Substitutions in a minibinder against a Liquorilactobacillus FeS cluster biogenesis domain-containing protein

Target sequence: MFLKITPAVQKRLNKYLKQPALKVLLNFDDGVGLYSRVQATCSLEVNFNLIIVNSSADLTDFDSQVNTSMGSFLIKGYSKEFLDEKNRLFLTKFGSLCLTGDRTGLIANNLPIIDLSQTTEKPKIGLEPIDEIAN

Starting binder sequence: GLDPELKRSIREIGRETGASEERVEGVIGEAERLGLNAAEFADYLQEAVAAAQSDPENPLSEEEMRFYRRARFLLKIEAENEELFREFNQ

The predicted pose of the binder on its target:
Amino acid sequence: MFLKITPAVQKRLNKYLKQPALKVLLNFDDGVGLYSRVQATCSLEVNFNLIIVNSSADLTDFDSQVNTSMGSFLIKGYSKEFLDEKNRLFLTKFGSLCLTGDRTGLIANNLPIIDLSQTTEKPKIGLEPIDEIAN
Amino acid sequence: GLDPELKRSIREIGRETGASEERVEGVIGEAERLGLNAAEFADYLQEAVAAAQSDPENPLSEEEMRFYRRARFLLKIEAENEELFREFNQ
């Protein structure tokens, strides 16, 4: 299983991945775990998002990884059921982040990037994403 | 009716999440009875959760909530990609 990060997305993520203590989570936000925005609700609004964390993060739910053109991203192992053997993360013409697979087609759109690189406490319920990287 | 591969995937999600077979087959059977496509089935699952939330005597378990979330996500993937495929072949 592989995730190709396009040059436009690489440019946005490179500042984080130049820092060896930081990790990227490809997070299926399904109400499970410390990084779910829907954790305390009955919402069915789930999506993938990207979360940048530091070495103090609790990664219990991120028990697997996916190889990417920028190294390994951490993932909830069961969320691999929605990914293909070859996947792609890119910016649309509107500058929003989009995830596709070679057999599935569109997997997710409008993925937020959540920057927790400076956070040493566990996330709060309803954590707002940082600005979209389309800027 | 619903694509057999889509039903198989929903049943697998049921097994993986630990939702009861009665729940899983119940929502599949109702979607088939109503002739729902993938988008309508996704909406039906959201309505089913809302109805269950209004009944405090029968709260949904964590396993059932995980099932509804993943099944609806799968149905939305299916619906979106069916629309994209139709557009490219017209």
């Amino acid at each position: 299983m592989f995730l190709k990060i396009t040059p436009a997305v690489q440019k946005r993520l490179n500042k984080y991945l130049k820092q060896p203590a930081l990790k990227v989570l490809l997070n299926f936000d399904d109400g499970v775990g410390l990084y779910s925005r829907v954790q305390a609700t009955c919402s069915l609004e789930v999506n993938f998002n990207l979360i940048i964390v530091n070495s103090s993060a609790d990664l219990t739910d991120f028990d697997s990884q996916v190889n990417t053109s920028m190294g390994s991203f951490l993932i909830k192992g069961y969320s691999k059921e929605f990914l293909d053997e070859k996947n792609r993360l890119f910016l649309t013409k509107f500058g929003s982040l989009c995830l596709t697979g070679d057999r599935t087609g569109l997997i997710a759109n409008n993925l937020p990037i959540i920057d927790l690189s400076q956070t040493t406490e566990k996330p709060k319920i309803g954590l707002e994403p940082i600005d979209e990287i389309a800027n | 009716g619903l694509d057999p591969e889509l039903k198989r995937s929903i049943r697998e999600i049921g097994r993986e999440t630990g939702a009861s077979e009665e729940r899983v087959e119940g929502v599949i059977g109702e979607a088939e009875r109503l002739g729902l496509n993938a988008a309508e089935f996704a909406d039906y699952l959201q309505e089913a959760v809302a109805a269950a939330q209004s009944d405090p005597e029968n709260p949904l378990s964590e396993e059932e909530m995980r099932f509804y979330r993943r099944a609806r996500f799968l149905l939305k993937i299916e619906a979106e990609n069916e629309e994209l495929f139709r557009e490219f072949n017209q």

The site on the target, an FeS cluster biogenesis domain-containing protein from Liquorilactobacillus, included the hydrophobic residues Phe28, Val46, Phe48, Phe82 and Ile107, a loop carrying Cys42, Leu44 and Glu45, a second loop from Thr104 to Leu106, and the helical residues Tyr78 and Glu81. The 90-residue binder met this surface mainly through helix 4, with smaller contributions from helices 1 and 3.

All structures and outcomes described here were computed, and none was measured. Each design was made from, and compared with, the best one so far, termed the reference, which changed only where stated. All substitutions were in the binder.

1. E16H + Y68F replaced Glu16, which lay near the like charge of target Glu81, and Tyr68, which rested against target Leu44. Against the target, the variant was predicted to perform on par with the reference. His16 only grazed Glu81, while Phe68 kept the Leu44 contact, suggesting that the tyrosine hydroxyl was dispensable.

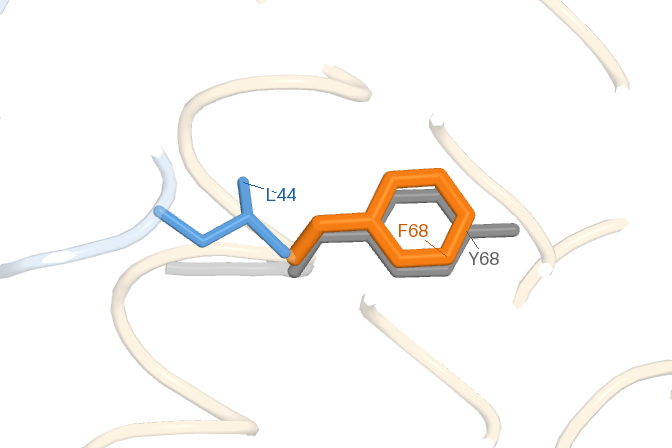
Y68F beside target Leu44, with the old side chain in gray, the new one in orange and the target residue in blue. Here and below, any dashes link polar atoms that lie close in one sampled model; some don't hold up in repeat predictions, and the text doesn't count them.

2. R66K + Y68S + F73P altered helix 4, where Arg66 touched target Val32, Tyr68 touched target Leu44, and Phe73 sat among target Phe28, Val46, Phe48 and Phe82. The substitutions appeared to leave predicted affinity far lower. No reliable binding mode emerged. Proline removes the aromatic ring and tends to disrupt helices, making it a plausible cause, although it was not tested alone.

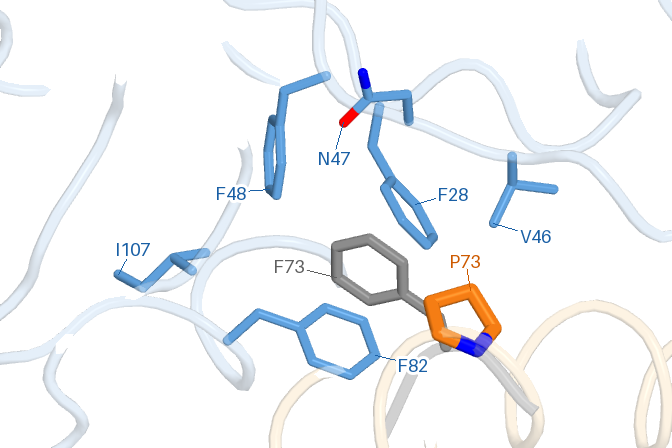
F73P, superimposed on the reference pose, with target Phe28, Val46, Phe48 and Phe82.

3. V49M + R72N changed two neighbours of target Leu44: Val49 in helix 3, and Arg72 in helix 4, which also hydrogen-bonded to the Leu44 backbone and formed a salt bridge with target Glu45. There was reason to expect weaker binding. Met49 still reached Leu44, but Asn72 made no lasting contact and binder Tyr68 lost its packing there. Asparagine may have been too short to hold this loop.

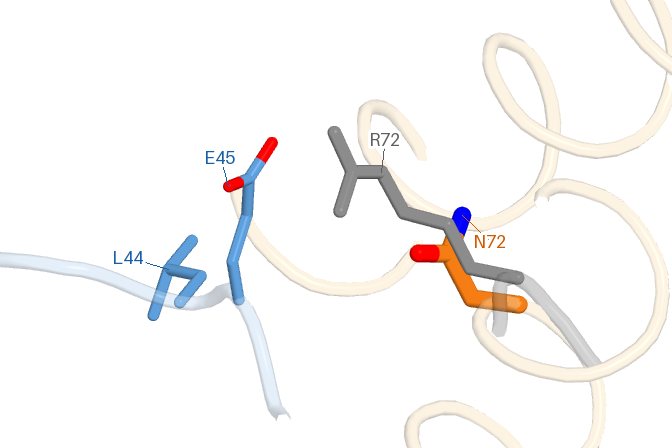
R72N with target Leu44 and Glu45.

4. I13R + R69Y + R72Y replaced Ile13, which grazed target Glu81; Arg69, which hydrogen-bonded to the target backbone at Asp30, Thr41 and Ser43; and Arg72, the partner of target Leu44 and Glu45. The computed outcome was a loss of binding. Arg13 gained a salt bridge with Glu81, and both tyrosines packed against the target, but the polar bonds of the former arginines disappeared. Those losses probably outweighed the new charge pair.

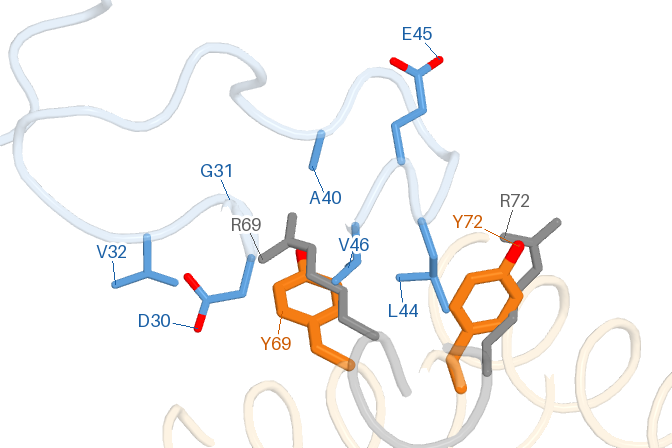
R69Y + R72Y with target residues including Asp30, Leu44, Glu45 and Val46.

5. E16Q + I77K neutralised Glu16, near target Glu81, and placed a charge at helix 4 residue Ile77, which lay against target Ile107. Put plainly, the variant was predicted to bind far worse. The complex could not be modelled with confidence. Burying lysine against a hydrophobic surface was a likely penalty, though the substitutions were not separated.

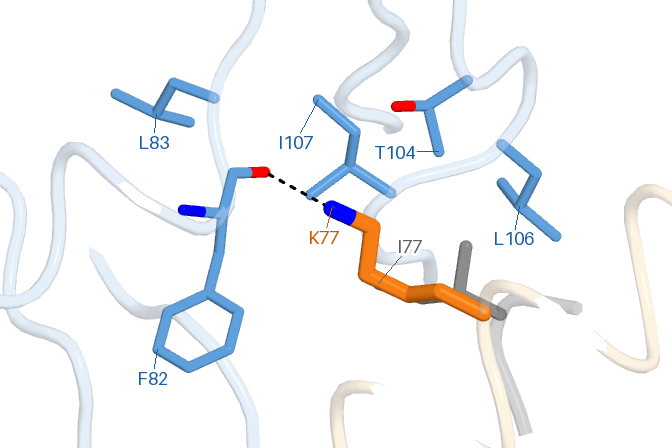
I77K with target Phe82, Leu83, Thr104, Leu106 and Ile107.

6. I13E + Q46S + F73L changed Ile13, at the edge of target Glu81; Gln46, on target Leu44; and Phe73, within the target's phenylalanine cluster. The variant was predicted to perform far worse than the reference. Its placement was uncertain, so repulsion from Glu81 and poorer filling by the smaller side chains remained only possible explanations.

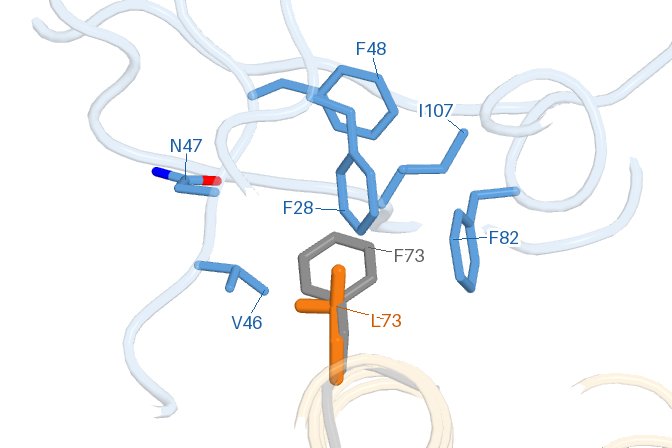
F73L, superimposed on the reference pose, with target Phe28, Val46, Phe48 and Phe82.

7. Q46F + R72K + L74Y replaced Gln46, which touched target Leu44; Arg72, which engaged target Leu44 and Glu45; and Leu74, which brushed target Phe82. These substitutions seemed to leave modelled affinity much lower. No dependable pose was obtained. The added rings may have crowded the interface, or lysine may have failed to reproduce arginine's hydrogen bonding.

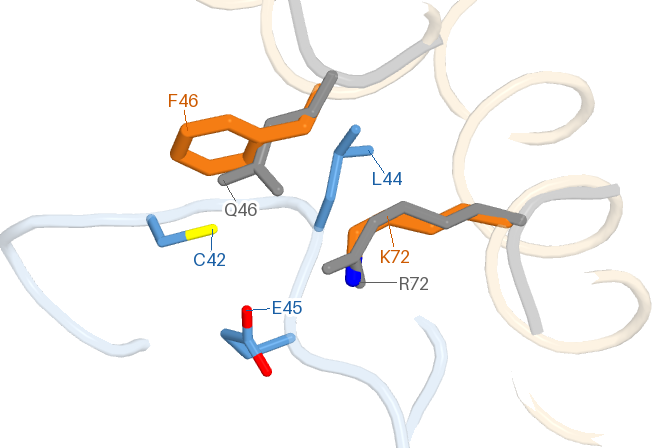
Q46F + R72K with target Cys42, Leu44 and Glu45.

8. N58D + E80G changed Asn58, a loop residue without stable target contact, and Glu80, which leaned from helix 4 onto target Leu106. The calculations gave reason to expect weaker binding. Asp58 remained outside the interface, and Gly80 scarcely reached Leu106. Reduced packing and glycine's low helix propensity could both have contributed.

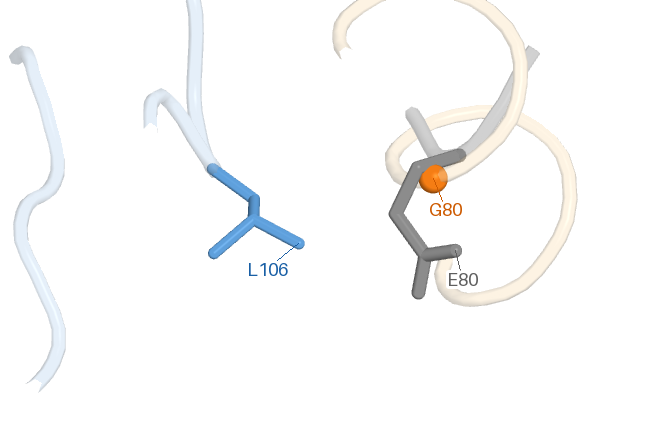
E80G with target Leu106.

9. V49I + M65Y + I77L exchanged hydrophobic residues that contacted target Leu44, Cys42 and Ile107, respectively. The predicted outcome was a large loss of binding. The binder could not be placed reliably, leaving no contacts to explain the result. Since all three positions stayed largely nonpolar, a mismatch of shape seemed plausible.

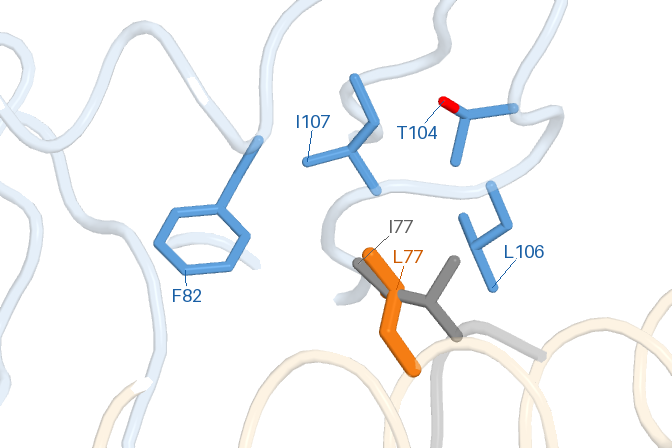
I77L with target Phe82, Thr104, Leu106 and Ile107.

10. E16D + F73W + N81S shortened Glu16 near target Glu81, enlarged Phe73 among the target's phenylalanines, and replaced binder Asn81, which hydrogen-bonded to the target backbone at Thr104 and Leu106. In short, the variant was computed to bind far worse. No trustworthy complex resulted. Tryptophan may have been too bulky, and serine too short to reach the backbone.

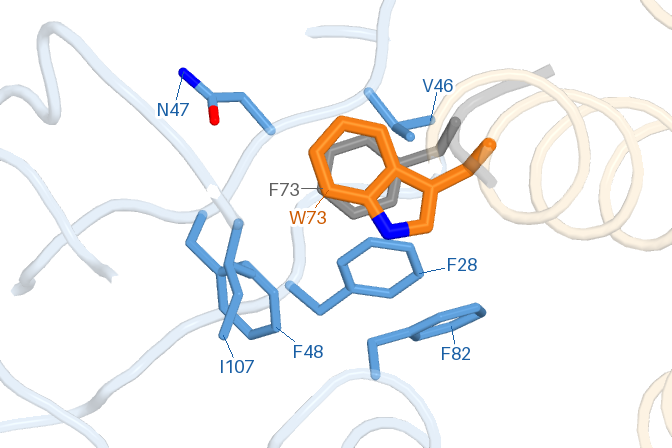
F73W with target Phe28, Val46, Phe48 and Phe82.

11. S9R replaced Ser9, a helix 1 residue with no persistent target contact. Against the target, the variant was predicted to perform better than the reference, and it became the new reference. Arg9 hydrogen-bonded to the backbone of target Glu81. As the sole substitution it accounted for the gain, probably because its long side chain spanned a gap that serine could not.

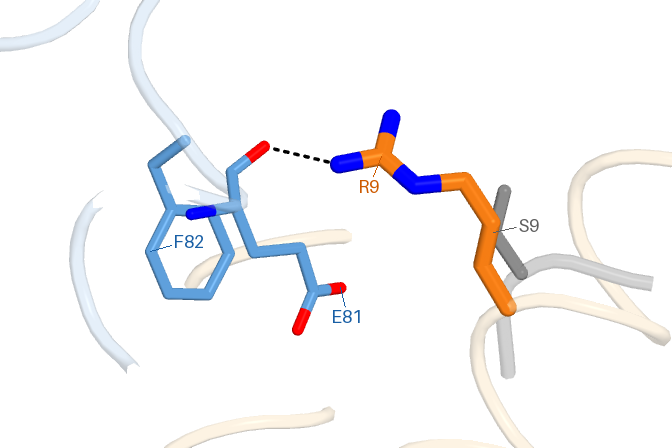
S9R with target Glu81 and Phe82.

12. I13Y + R72Y changed Ile13, which barely met target Glu81, and Arg72, which lay on target Leu44 and paired with target Glu45. The substitutions appeared to leave predicted affinity higher, and both were carried forward. Tyr13 hydrogen-bonded to Glu81 and packed against it and target Phe82, while binder Glu16 no longer lay close to Glu81. Tyr72 kept the Leu44 contact and hydrogen-bonded to Glu45, a bond absent in design 4, where binder Arg69 had also been replaced. Either tyrosine may have helped by combining packing with a polar bond.

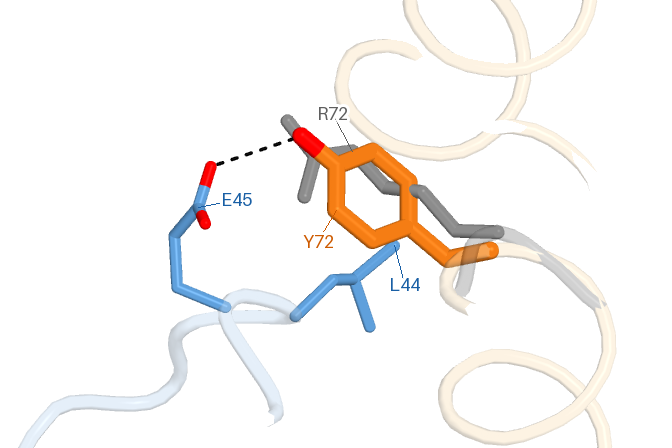
R72Y with target Leu44 and Glu45.

13. E12R + Y68F + F85R altered Tyr68, on target Leu44, along with Glu12 in helix 1 and Phe85 in helix 4, neither in steady contact with the target. There was reason to expect stronger binding, and this design became the reference. Arg12 formed a salt bridge with target Glu81, Phe68 stayed on Leu44, and Arg85 made no stable contact. The new charge pair was the likeliest contributor, although no design isolated it.

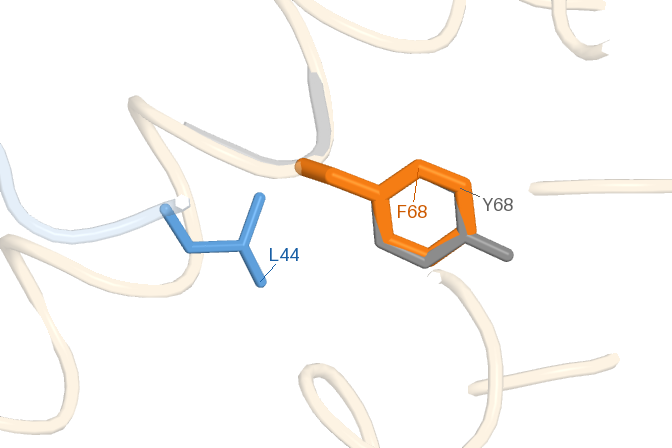
Y68F with target Leu44.

14. Y13L + Q53M + L74R replaced Tyr13, which engaged target Glu81 and Phe82; Gln53, on target Cys42; and Leu74, which skimmed Phe82. The computed outcome was no real change in binding, and the reference was kept. Leu13 made only marginal contact and binder Arg9 lost its bond to the Glu81 backbone. However, Arg74 bonded to that backbone and packed against Phe82, while Met53 also reached target Thr41. Gains and losses may have cancelled.

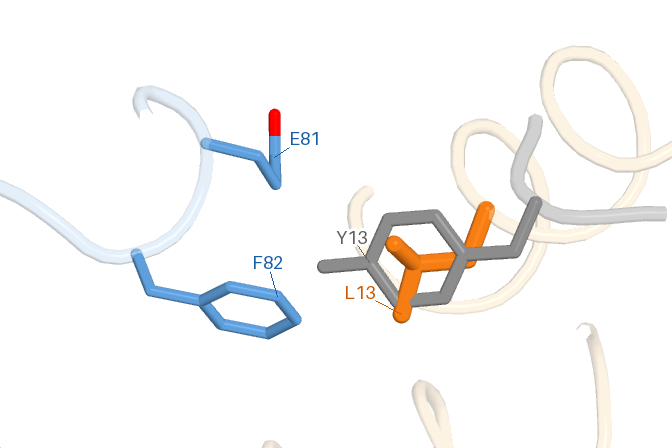
Y13L with target Glu81 and Phe82.

15. R66Y + R70I + Y72I changed Arg66, on target Val32; Arg70, on target Tyr78 and Phe82; and Tyr72, on target Leu44 and Glu45. Simply stated, the variant was predicted to bind worse. Tyr66 gained a hydrogen bond to target Asp30, Ile70 contacted target Phe28 instead, and Ile72 retained only Leu44. The shorter isoleucines probably surrendered more than Tyr66 supplied.

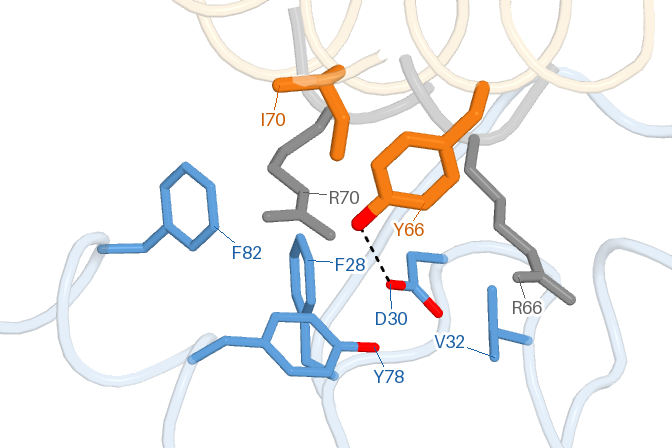
R66Y + R70I with target Phe28, Asp30, Val32, Tyr78 and Phe82.

16. R9F + Y72H + L74V replaced Arg9, which now held target Glu81 by both a backbone hydrogen bond and a salt bridge; Tyr72, bonded to target Glu45; and Leu74, at the fringe of target Phe82. The variant was predicted to perform far worse than the reference. Phe9 and Val74 made no lasting contact, His72 engaged only target Leu44, and binder Glu16 again approached Glu81. Poorer complementarity to both target glutamates was a likely cause.

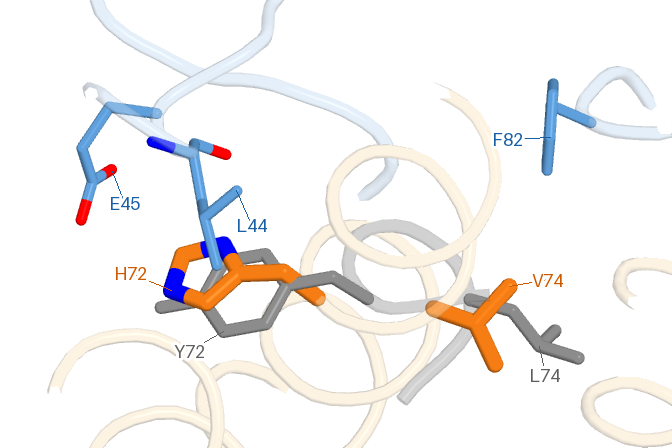
Y72H + L74V with target Leu44, Glu45 and Phe82.

17. I77V trimmed Ile77, which packed against target Phe82 and Ile107. The substitution seemed to leave predicted affinity about where it was, and it was not retained. Val77 only brushed target Thr104, Leu106 and Ile107. Close packing here was apparently not essential, although the designs containing lysine or leucine suggested possible limits on charge and shape.

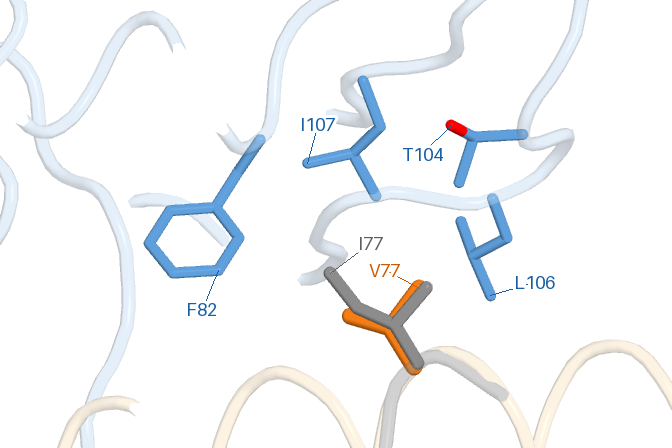
I77V with target Phe82, Thr104, Leu106 and Ile107.

18. E16Q + Q53M changed Glu16, by then without steady target contact, and Gln53, which lay against target Cys42. There was reason to expect weaker binding. Gln16 stayed clear of the target and Met53 kept the Cys42 contact, while binder Ile77 lost its packing with target Phe82. The contacts at the substituted positions did not explain the decline.

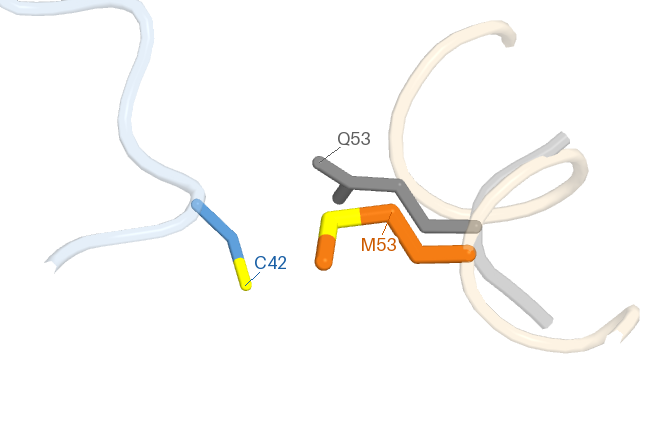
Q53M with target Cys42.

The best design overall was design 13, which carried S9R + E12R + I13Y + Y68F + R72Y + F85R. It was predicted to bind far better than the starting binder, and its interface was modelled with confidence.

Final binder sequence: GLDPELKRRIRRYGRETGASEERVEGVIGEAERLGLNAAEFADYLQEAVAAAQSDPENPLSEEEMRFFRRAYFLLKIEAENEELRREFNQ

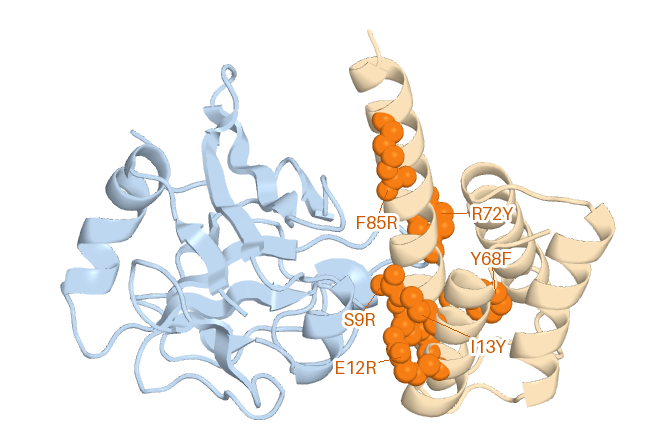
The final complex, with the target in pale blue, the binder in pale orange and the side chains that differ from the start as orange spheres.

The predictions favoured an interface carried by binder helix 4. Its Phe73 sat among target Phe28, Val46, Phe48 and Phe82, with isoleucine or valine nearby at binder position 77. Binder Arg69 and Asn81 supplied hydrogen bonds to the backbone of target loops, and binder Arg70 lay along target Tyr78 and Phe82. Target Leu44 was covered by binder Val49 and rings at positions 68 and 72, the latter suited to a side chain that could also bond to target Glu45. On binder helix 1, the predictions favoured long hydrogen-bond donors around target Glu81: arginine at positions 9 and 12 and tyrosine at 13, of which only Arg9 was tested alone.

The predictions disfavoured designs that replaced binder Phe73, Arg69 or Asn81, or that introduced lysine at position 77, glycine at 80, an acid at 13 or a short side chain at 72. Each of these cautions rested on combined substitutions, so the cost of any single one remained an inference.